Q: The target is the gamma-glutamylcyclotransferase AIG2-like domain-containing protein.

Target sequence: MSELLFSYGTLRQSGVQQALFGRAVPTVADVLPGYRVDVVVITDPEVIAQSGSDRHPILRRGADGDAVDGACLELTPDELAAADAYEVDDYVRVAVTLGSGRNAWVYVAGEDAA

Starting minibinder sequence: MSERGRGREREREMRRFLREMYEFLLGLQDNLVYVGRQYDYLKANEGSLSPEERRLYEEYRRIIEIYKMAMLFLLRFFPIH

Predicted complex (target, then binder):
Amino acid sequence: MSELLFSYGTLRQSGVQQALFGRAVPTVADVLPGYRVDVVVITDPEVIAQSGSDRHPILRRGADGDAVDGACLELTPDELAAADAYEVDDYVRVAVTLGSGRNAWVYVAGEDAA
Amino acid sequence: MSERGRGREREREMRRFLREMYEFLLGLQDNLVYVGRQYDYLKANEGSLSPEERRLYEEYRRIIEIYKMAMLFLLRFFPIH
């Protein structure tokens, strides 16, 4: 039994996969239509101190022609739960249809889940 | 610099250090793949390992465990999506 998770971040890297899942996970390239990744420059010193960067990539609902490149990971339910436990609190997992037609999970900011 | 400003500066320095460590561990991707493959082979043959192979098996297990512990700590601070 497997769950499909679309990743556009470091979940695609074997070091992260090994730490979270105890294995490297094969990835298959795909796209998430209707979304875009923006980079927001943060000027608030407290936010910069907390994040360690003044650059902040954000997944946002975009126009119909926008899409985000990423990759799919086939995970067990337990592995998906492990990813949930480590993803930052501001993100939630939602169901989407990818450019390939596959149904998958993706992490989005809580504002975009609505 | 105020006491609040000094606190934020120390926190910023700590977060930058943690990010550098995280990026370093991410950069060891090929090394981790190699060690993992060696570990998987040795584990699959665990019942028939020579003494030298047993030593390597234990060594690779420790390397993987140390990497996992360090990465799991750092993942509390950085998004994975």

A: All structures and binding effects here are computed predictions that would need confirming by experiment.

Q: What is the verdict on M71L in the binder?

A: Detrimental, by prediction. M71, on the binder's second helix, rests against target V16 and A19. With leucine, the binder cannot be placed reliably on the target, so there are no new contacts to compare. A branched side chain may fit this spot less well than flexible methionine. The starting design remains the current lead.

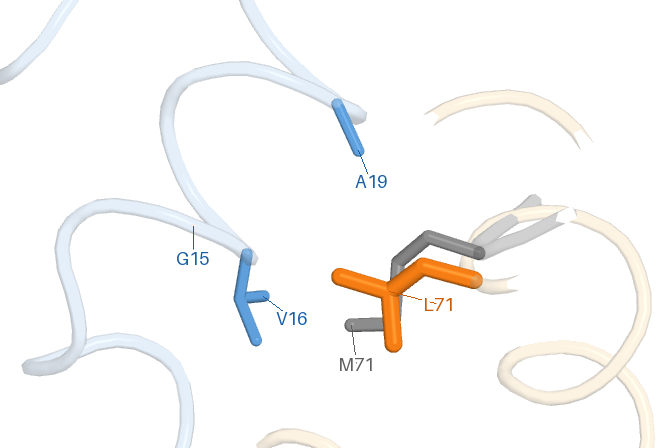
M71L beside target G15, V16 and A19, with the old side chain in gray, the new one in orange and target residues in blue. Throughout, dashed lines are the polar contacts of just the one model drawn; only those that persist from model to model count as bonds in the text.

Q: Would the M71E mutant hurt the binder's grip on the target?

A: Yes, it is predicted to weaken binding greatly. Again, no trustworthy bound arrangement emerges. Target V16 and A19 offer nonpolar side chains, so burying a charged glutamate there would probably cost hydration with little in return.

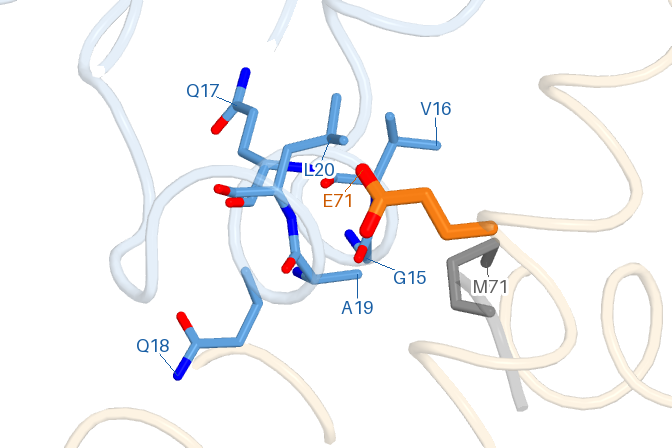
M71E laid onto the earlier design's pose, near target residues G15 through L20.

Q: How would L32Y affect complex formation?

A: It is predicted to leave complex formation about the same. Either residue at this position on the binder's first helix lies against target Q18. Binder Q29 gains hydrogen bonds to target Q13 and the G15 backbone, while binder Y67 and K68 lose contact with target G15 and A19. These shifts may cancel, and leucine stays.

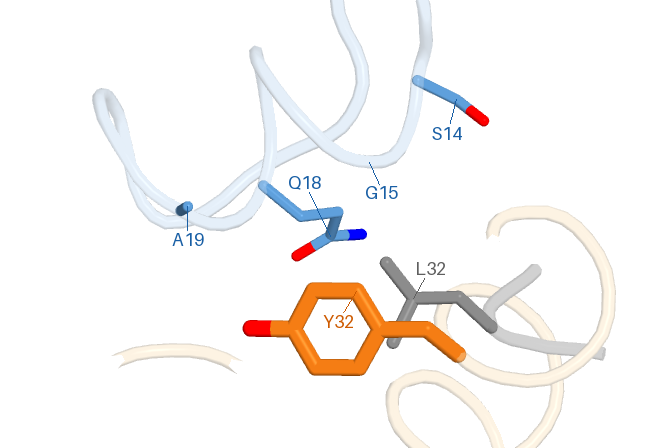
L32Y with target S14, G15, Q18 and A19.

Q: And the verdict on Q29T?

A: Neutral, as modelled. Q29, on the binder's first helix, touches target Q13 and S14 and hydrogen-bonds to the S14 backbone. Threonine bonds to Q13 instead, and binder R12 loses contact with target A49. One polar contact seems to substitute for another, and the mutation is not kept.

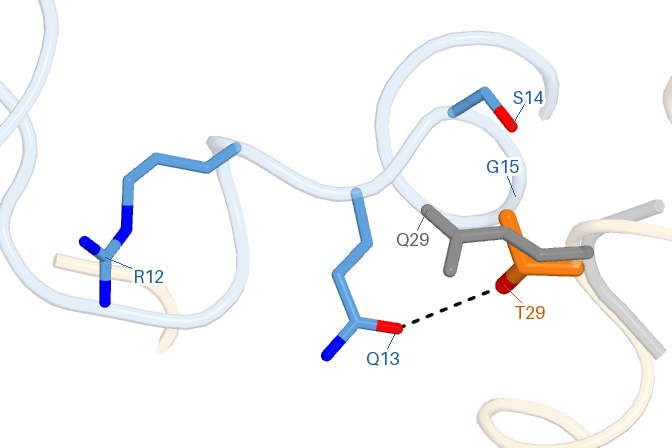
Q29T alongside target R12, Q13, S14 and G15.

Q: Would Q29I loosen the binder's hold?

A: Yes, weaker binding is expected. Isoleucine sits against target S14 and G15, but its side chain cannot hydrogen-bond, a likely drawback on this polar patch. Binder L32 and K68 also lose their contacts with target Q18 and A19, and binder R19 loses its bond to the target's S51 backbone.

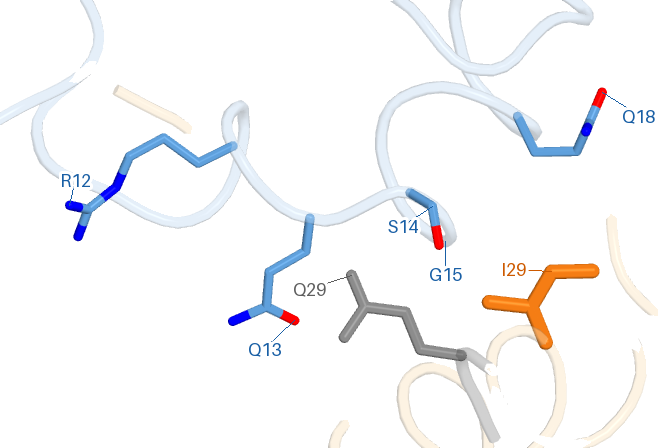
Q29I near target Q13, S14, G15 and Q18.

Q: What does P79H do to complex formation?

A: The prediction is little change. P79, in the binder's terminal loop, leans on target V88, whereas histidine only grazes target T10, H56, E87 and Y91. Binder Q29 gains bonds to target Q13 and the G15 backbone, but binder Y22 loses its bond to target T10, and binder H81 its packing against target E87 and Y107. Proline stays.

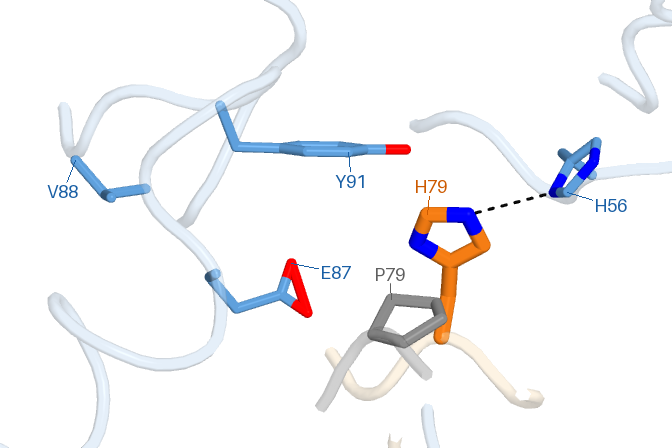
P79H among target H56, E87, V88 and Y91.

Q: What is the verdict on R8V?

A: Predicted to be neutral. Early in the binder's first helix, arginine touches target E46, while valine touches target A49. Binder R19 also loses its bond to the target's S51 backbone. The arginine forms no salt bridge with E46, which may explain why its charge seems dispensable. The current lead is unchanged.

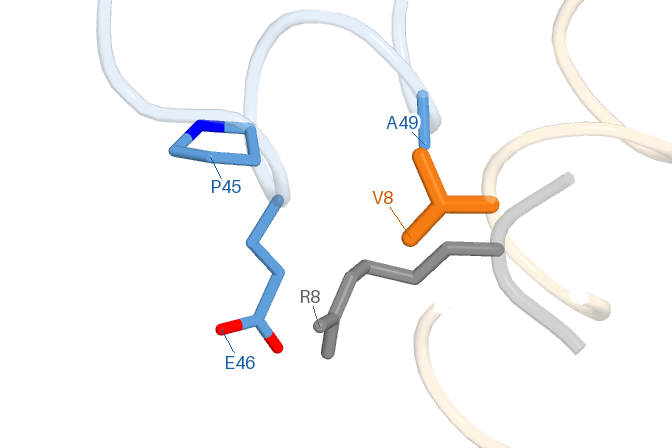
R8V facing target P45, E46 and A49.

Q: Would H81N hurt binding?

A: No, it is predicted to improve it, and this mutant becomes the current lead. The binder's last residue keeps its backbone hydrogen bonds to target S7, Y8, G9 and E87, and its packing against target Y8 and Y107. Asparagine gives up histidine's side-chain contacts with E87 and trades packing on target Y91 for a hydrogen bond. Binder R19 loses its bond to target S51. A smaller side chain may sit more comfortably in this pocket.

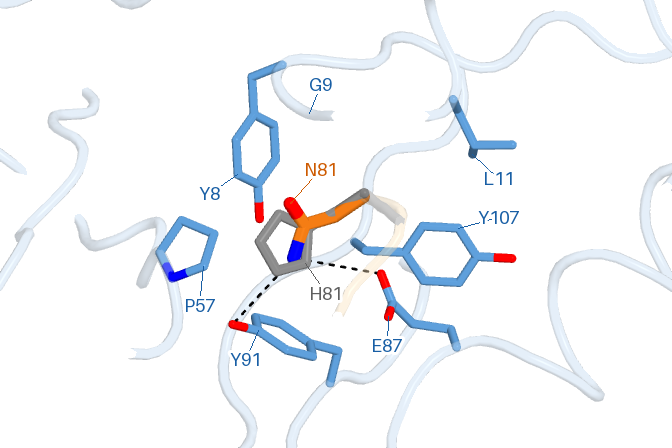
H81N surrounded by target Y8, G9, E87, Y91 and Y107.

Q: What is the outlook for complex formation with L72W?

A: It is predicted to be disfavoured. L72, on the binder's second helix, bridges target A19, L20 and Y86. Tryptophan retains only Y86, suggesting that its broad ring cannot settle into the same space. Binder L26 also loses contact with target Q13, and binder N81 with target Y107.

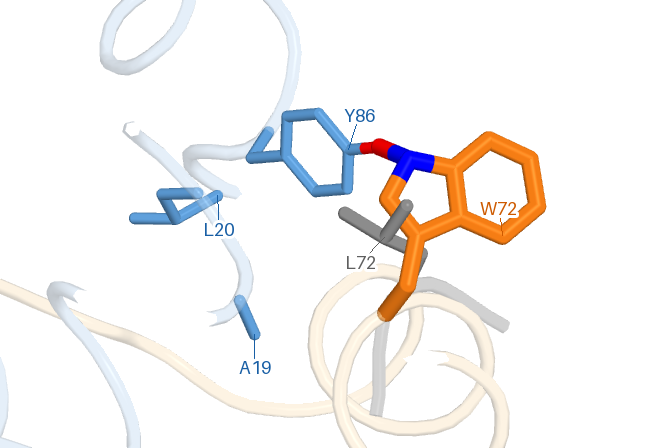
L72W with target A19, L20 and Y86.

Q: And the verdict on N81Q?

A: Detrimental, as computed. Glutamine preserves the backbone bonds, the packing on target Y8 and the bond to target Y91. It even adds packing on Y91 and hydrogen bonds to Y8 and the target's P57 backbone. The contacts therefore don't explain the decline, though the longer side chain may be harder to accommodate.

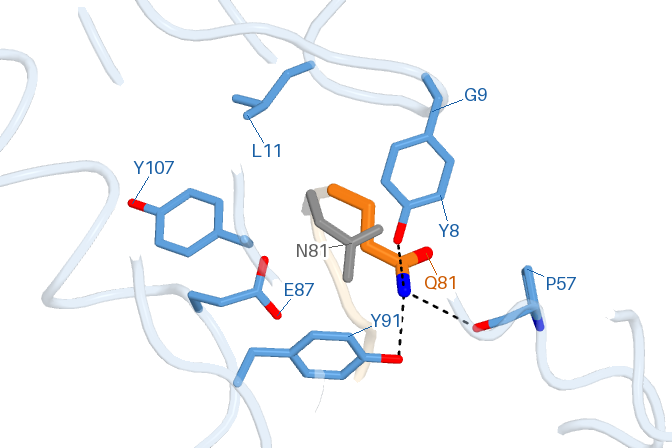
N81Q amid target Y8, P57, E87, Y91 and Y107.

Q: Would Q29S weaken the binder's grip?

A: No, the modelled grip improves, and Q29S joins H81N in the current lead. Where glutamine rests against target Q13 and S14, serine bonds through its backbone to S14 and through its hydroxyl to the target's G15 backbone. A very short polar side chain probably suits this close approach to the start of a target helix.

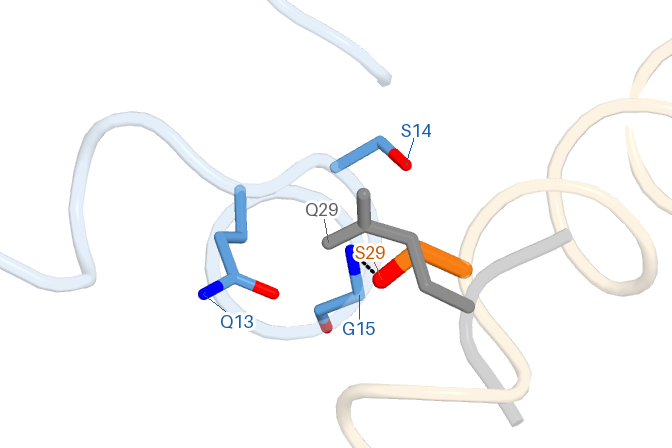
Q29S next to target Q13, S14 and G15.

Q: How does complex formation fare with R15Y?

A: It is expected to be essentially unaffected. In the current lead, R15 on the binder's first helix touches target G52, and tyrosine touches target A49 instead. This looks like an even exchange of minor contacts, so arginine stays.

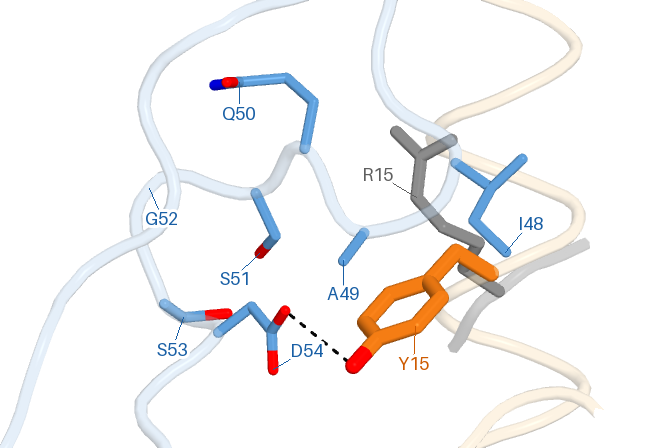
R15Y along the target stretch from I48 to D54.

Q: What is the verdict on Y67F?

A: Predicted to be detrimental. Both rings, on the binder's second helix, lie against target G15, and no other contact changes. The tyrosine hydroxyl appears to matter, but the contacts don't show why.

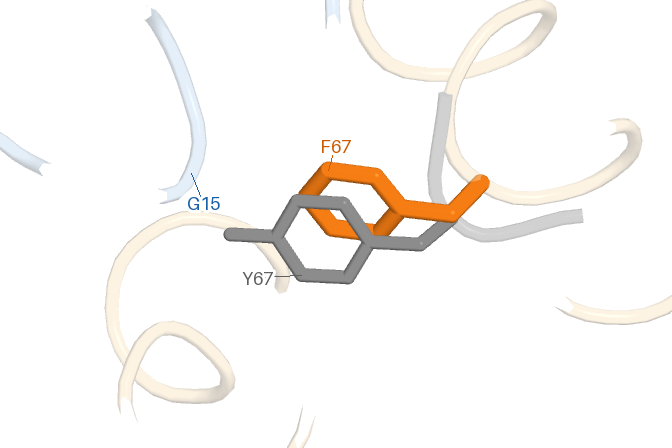
Y67F beside target G15.

Q: Would N81V cost the binder any grip?

A: No, predicted binding holds steady. In the current lead, asparagine nestles against target Y8, Y91 and Y107, with no side-chain hydrogen bond. Valine loses Y107 but keeps the rest, including the backbone bonds, and the backbone of binder I80 gains a bond to target T10. Compactness may count for more than polarity here. Asparagine is retained.

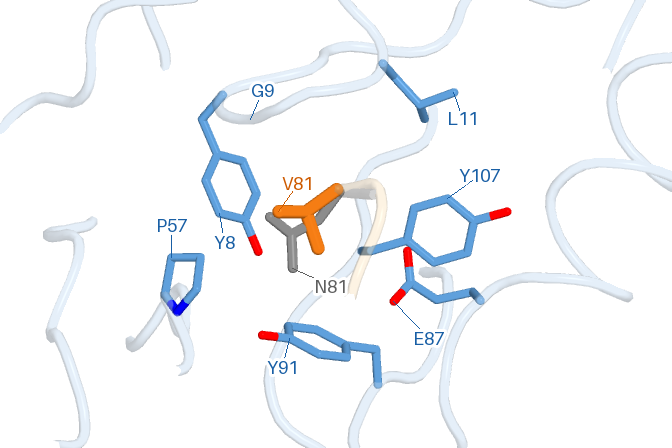
N81V among target Y8, G9, E87, Y91 and Y107.

Q: What would Y22T do to complex formation?

A: It is predicted to be strongly disfavoured. Y22 reaches from the binder's first helix to hydrogen-bond with target T10, whereas threonine makes no lasting target contact, presumably because it is too short. Binder M71 also loses target V16. The binder's terminal loop gains contacts with target H56, T10 and Y8, but these apparently cannot compensate.

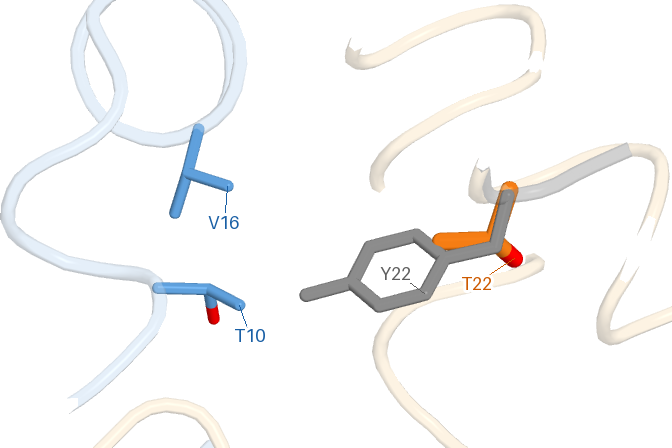
Y22T with target T10 and V16.

Q: And the verdict on L32I?

A: Beneficial, by prediction, so the mutation is carried into the current lead. Isoleucine touches target Q18 just as leucine does, but neighbouring binder V33 now meets target S14 and A24. Branching closer to the backbone may subtly change how this part of the helix is seated.

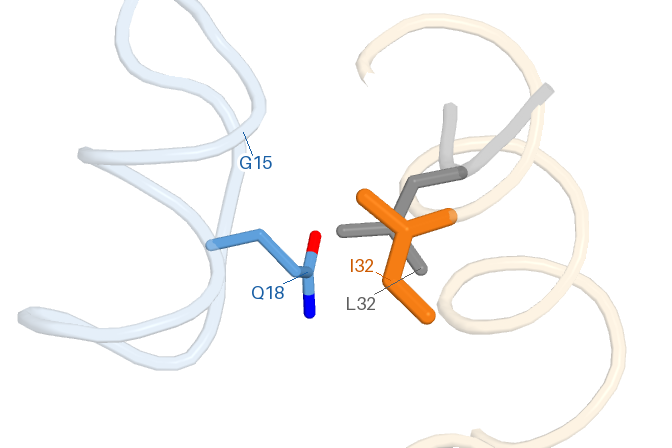
L32I near target G15 and Q18.

Q: Would L72M hurt the binder's hold?

A: Yes, it is computed to weaken binding. Methionine reaches the same target residues as leucine: A19, L20 and Y86. Elsewhere, binder R12 gains contact with target Q50, binder R15 a salt bridge with target D54, and binder N81 a hydrogen bond to target Y8. None of this explains the loss, though methionine's flexible chain may cost more to hold in place.

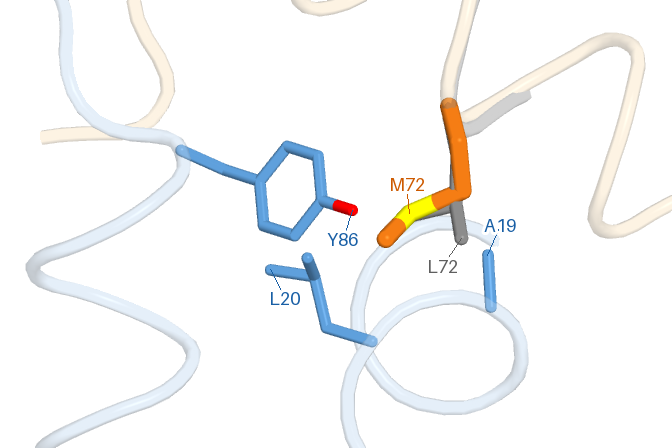
L72M against target A19, L20 and Y86.

Q: Which design ranks best overall?

A: The Q29S/L32I/H81N mutant, which is predicted to bind far better than the start and has a confidently modelled interface.

Its sequence is: MSERGRGREREREMRRFLREMYEFLLGLSDNIVYVGRQYDYLKANEGSLSPEERRLYEEYRRIIEIYKMAMLFLLRFFPIN

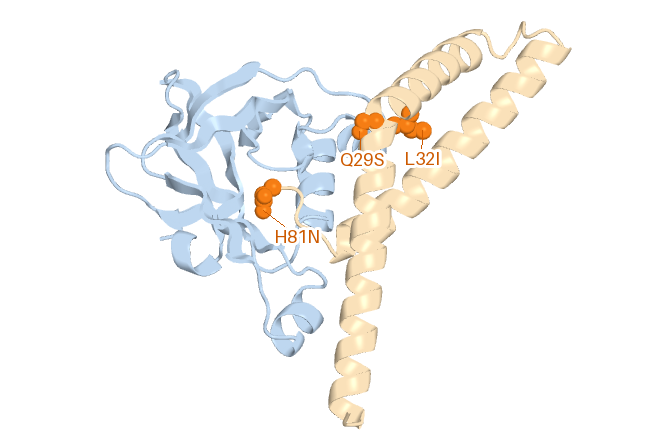
The whole Q29S/L32I/H81N complex, with the target in pale blue, the binder in pale orange and the mutated side chains as orange spheres.

Q: So what does this target want from a binder?

A: The predictions favour a terminal loop anchored through its backbone, with binder I80 and N81 hydrogen-bonding to target S7 through L11 and E87. Position 81 does best with a compact side chain: asparagine and valine are comparable, while histidine and glutamine fare worse than asparagine.

On the binder's first helix, they favour tyrosine at 22 to reach target T10, small polar serine at 29 against target S14 and G15, and isoleucine at 32 beside target Q18. On the second helix, they favour tyrosine over phenylalanine at 67, with methionine at 71 and leucine at 72 covering the nonpolar surface of target V16, A19, L20 and Y86. Binder positions 8, 15 and 79 each tolerate the one substitution tried.

The largest predicted penalties come from putting a negative charge at 71 and shortening Y22 to threonine. The predictions also argue against isoleucine at 29, tryptophan at 72, and swapping leucine and methionine at either 71 or 72. They seem to reward side chains that fit each site, since extra contacts alone do not reliably make a better design.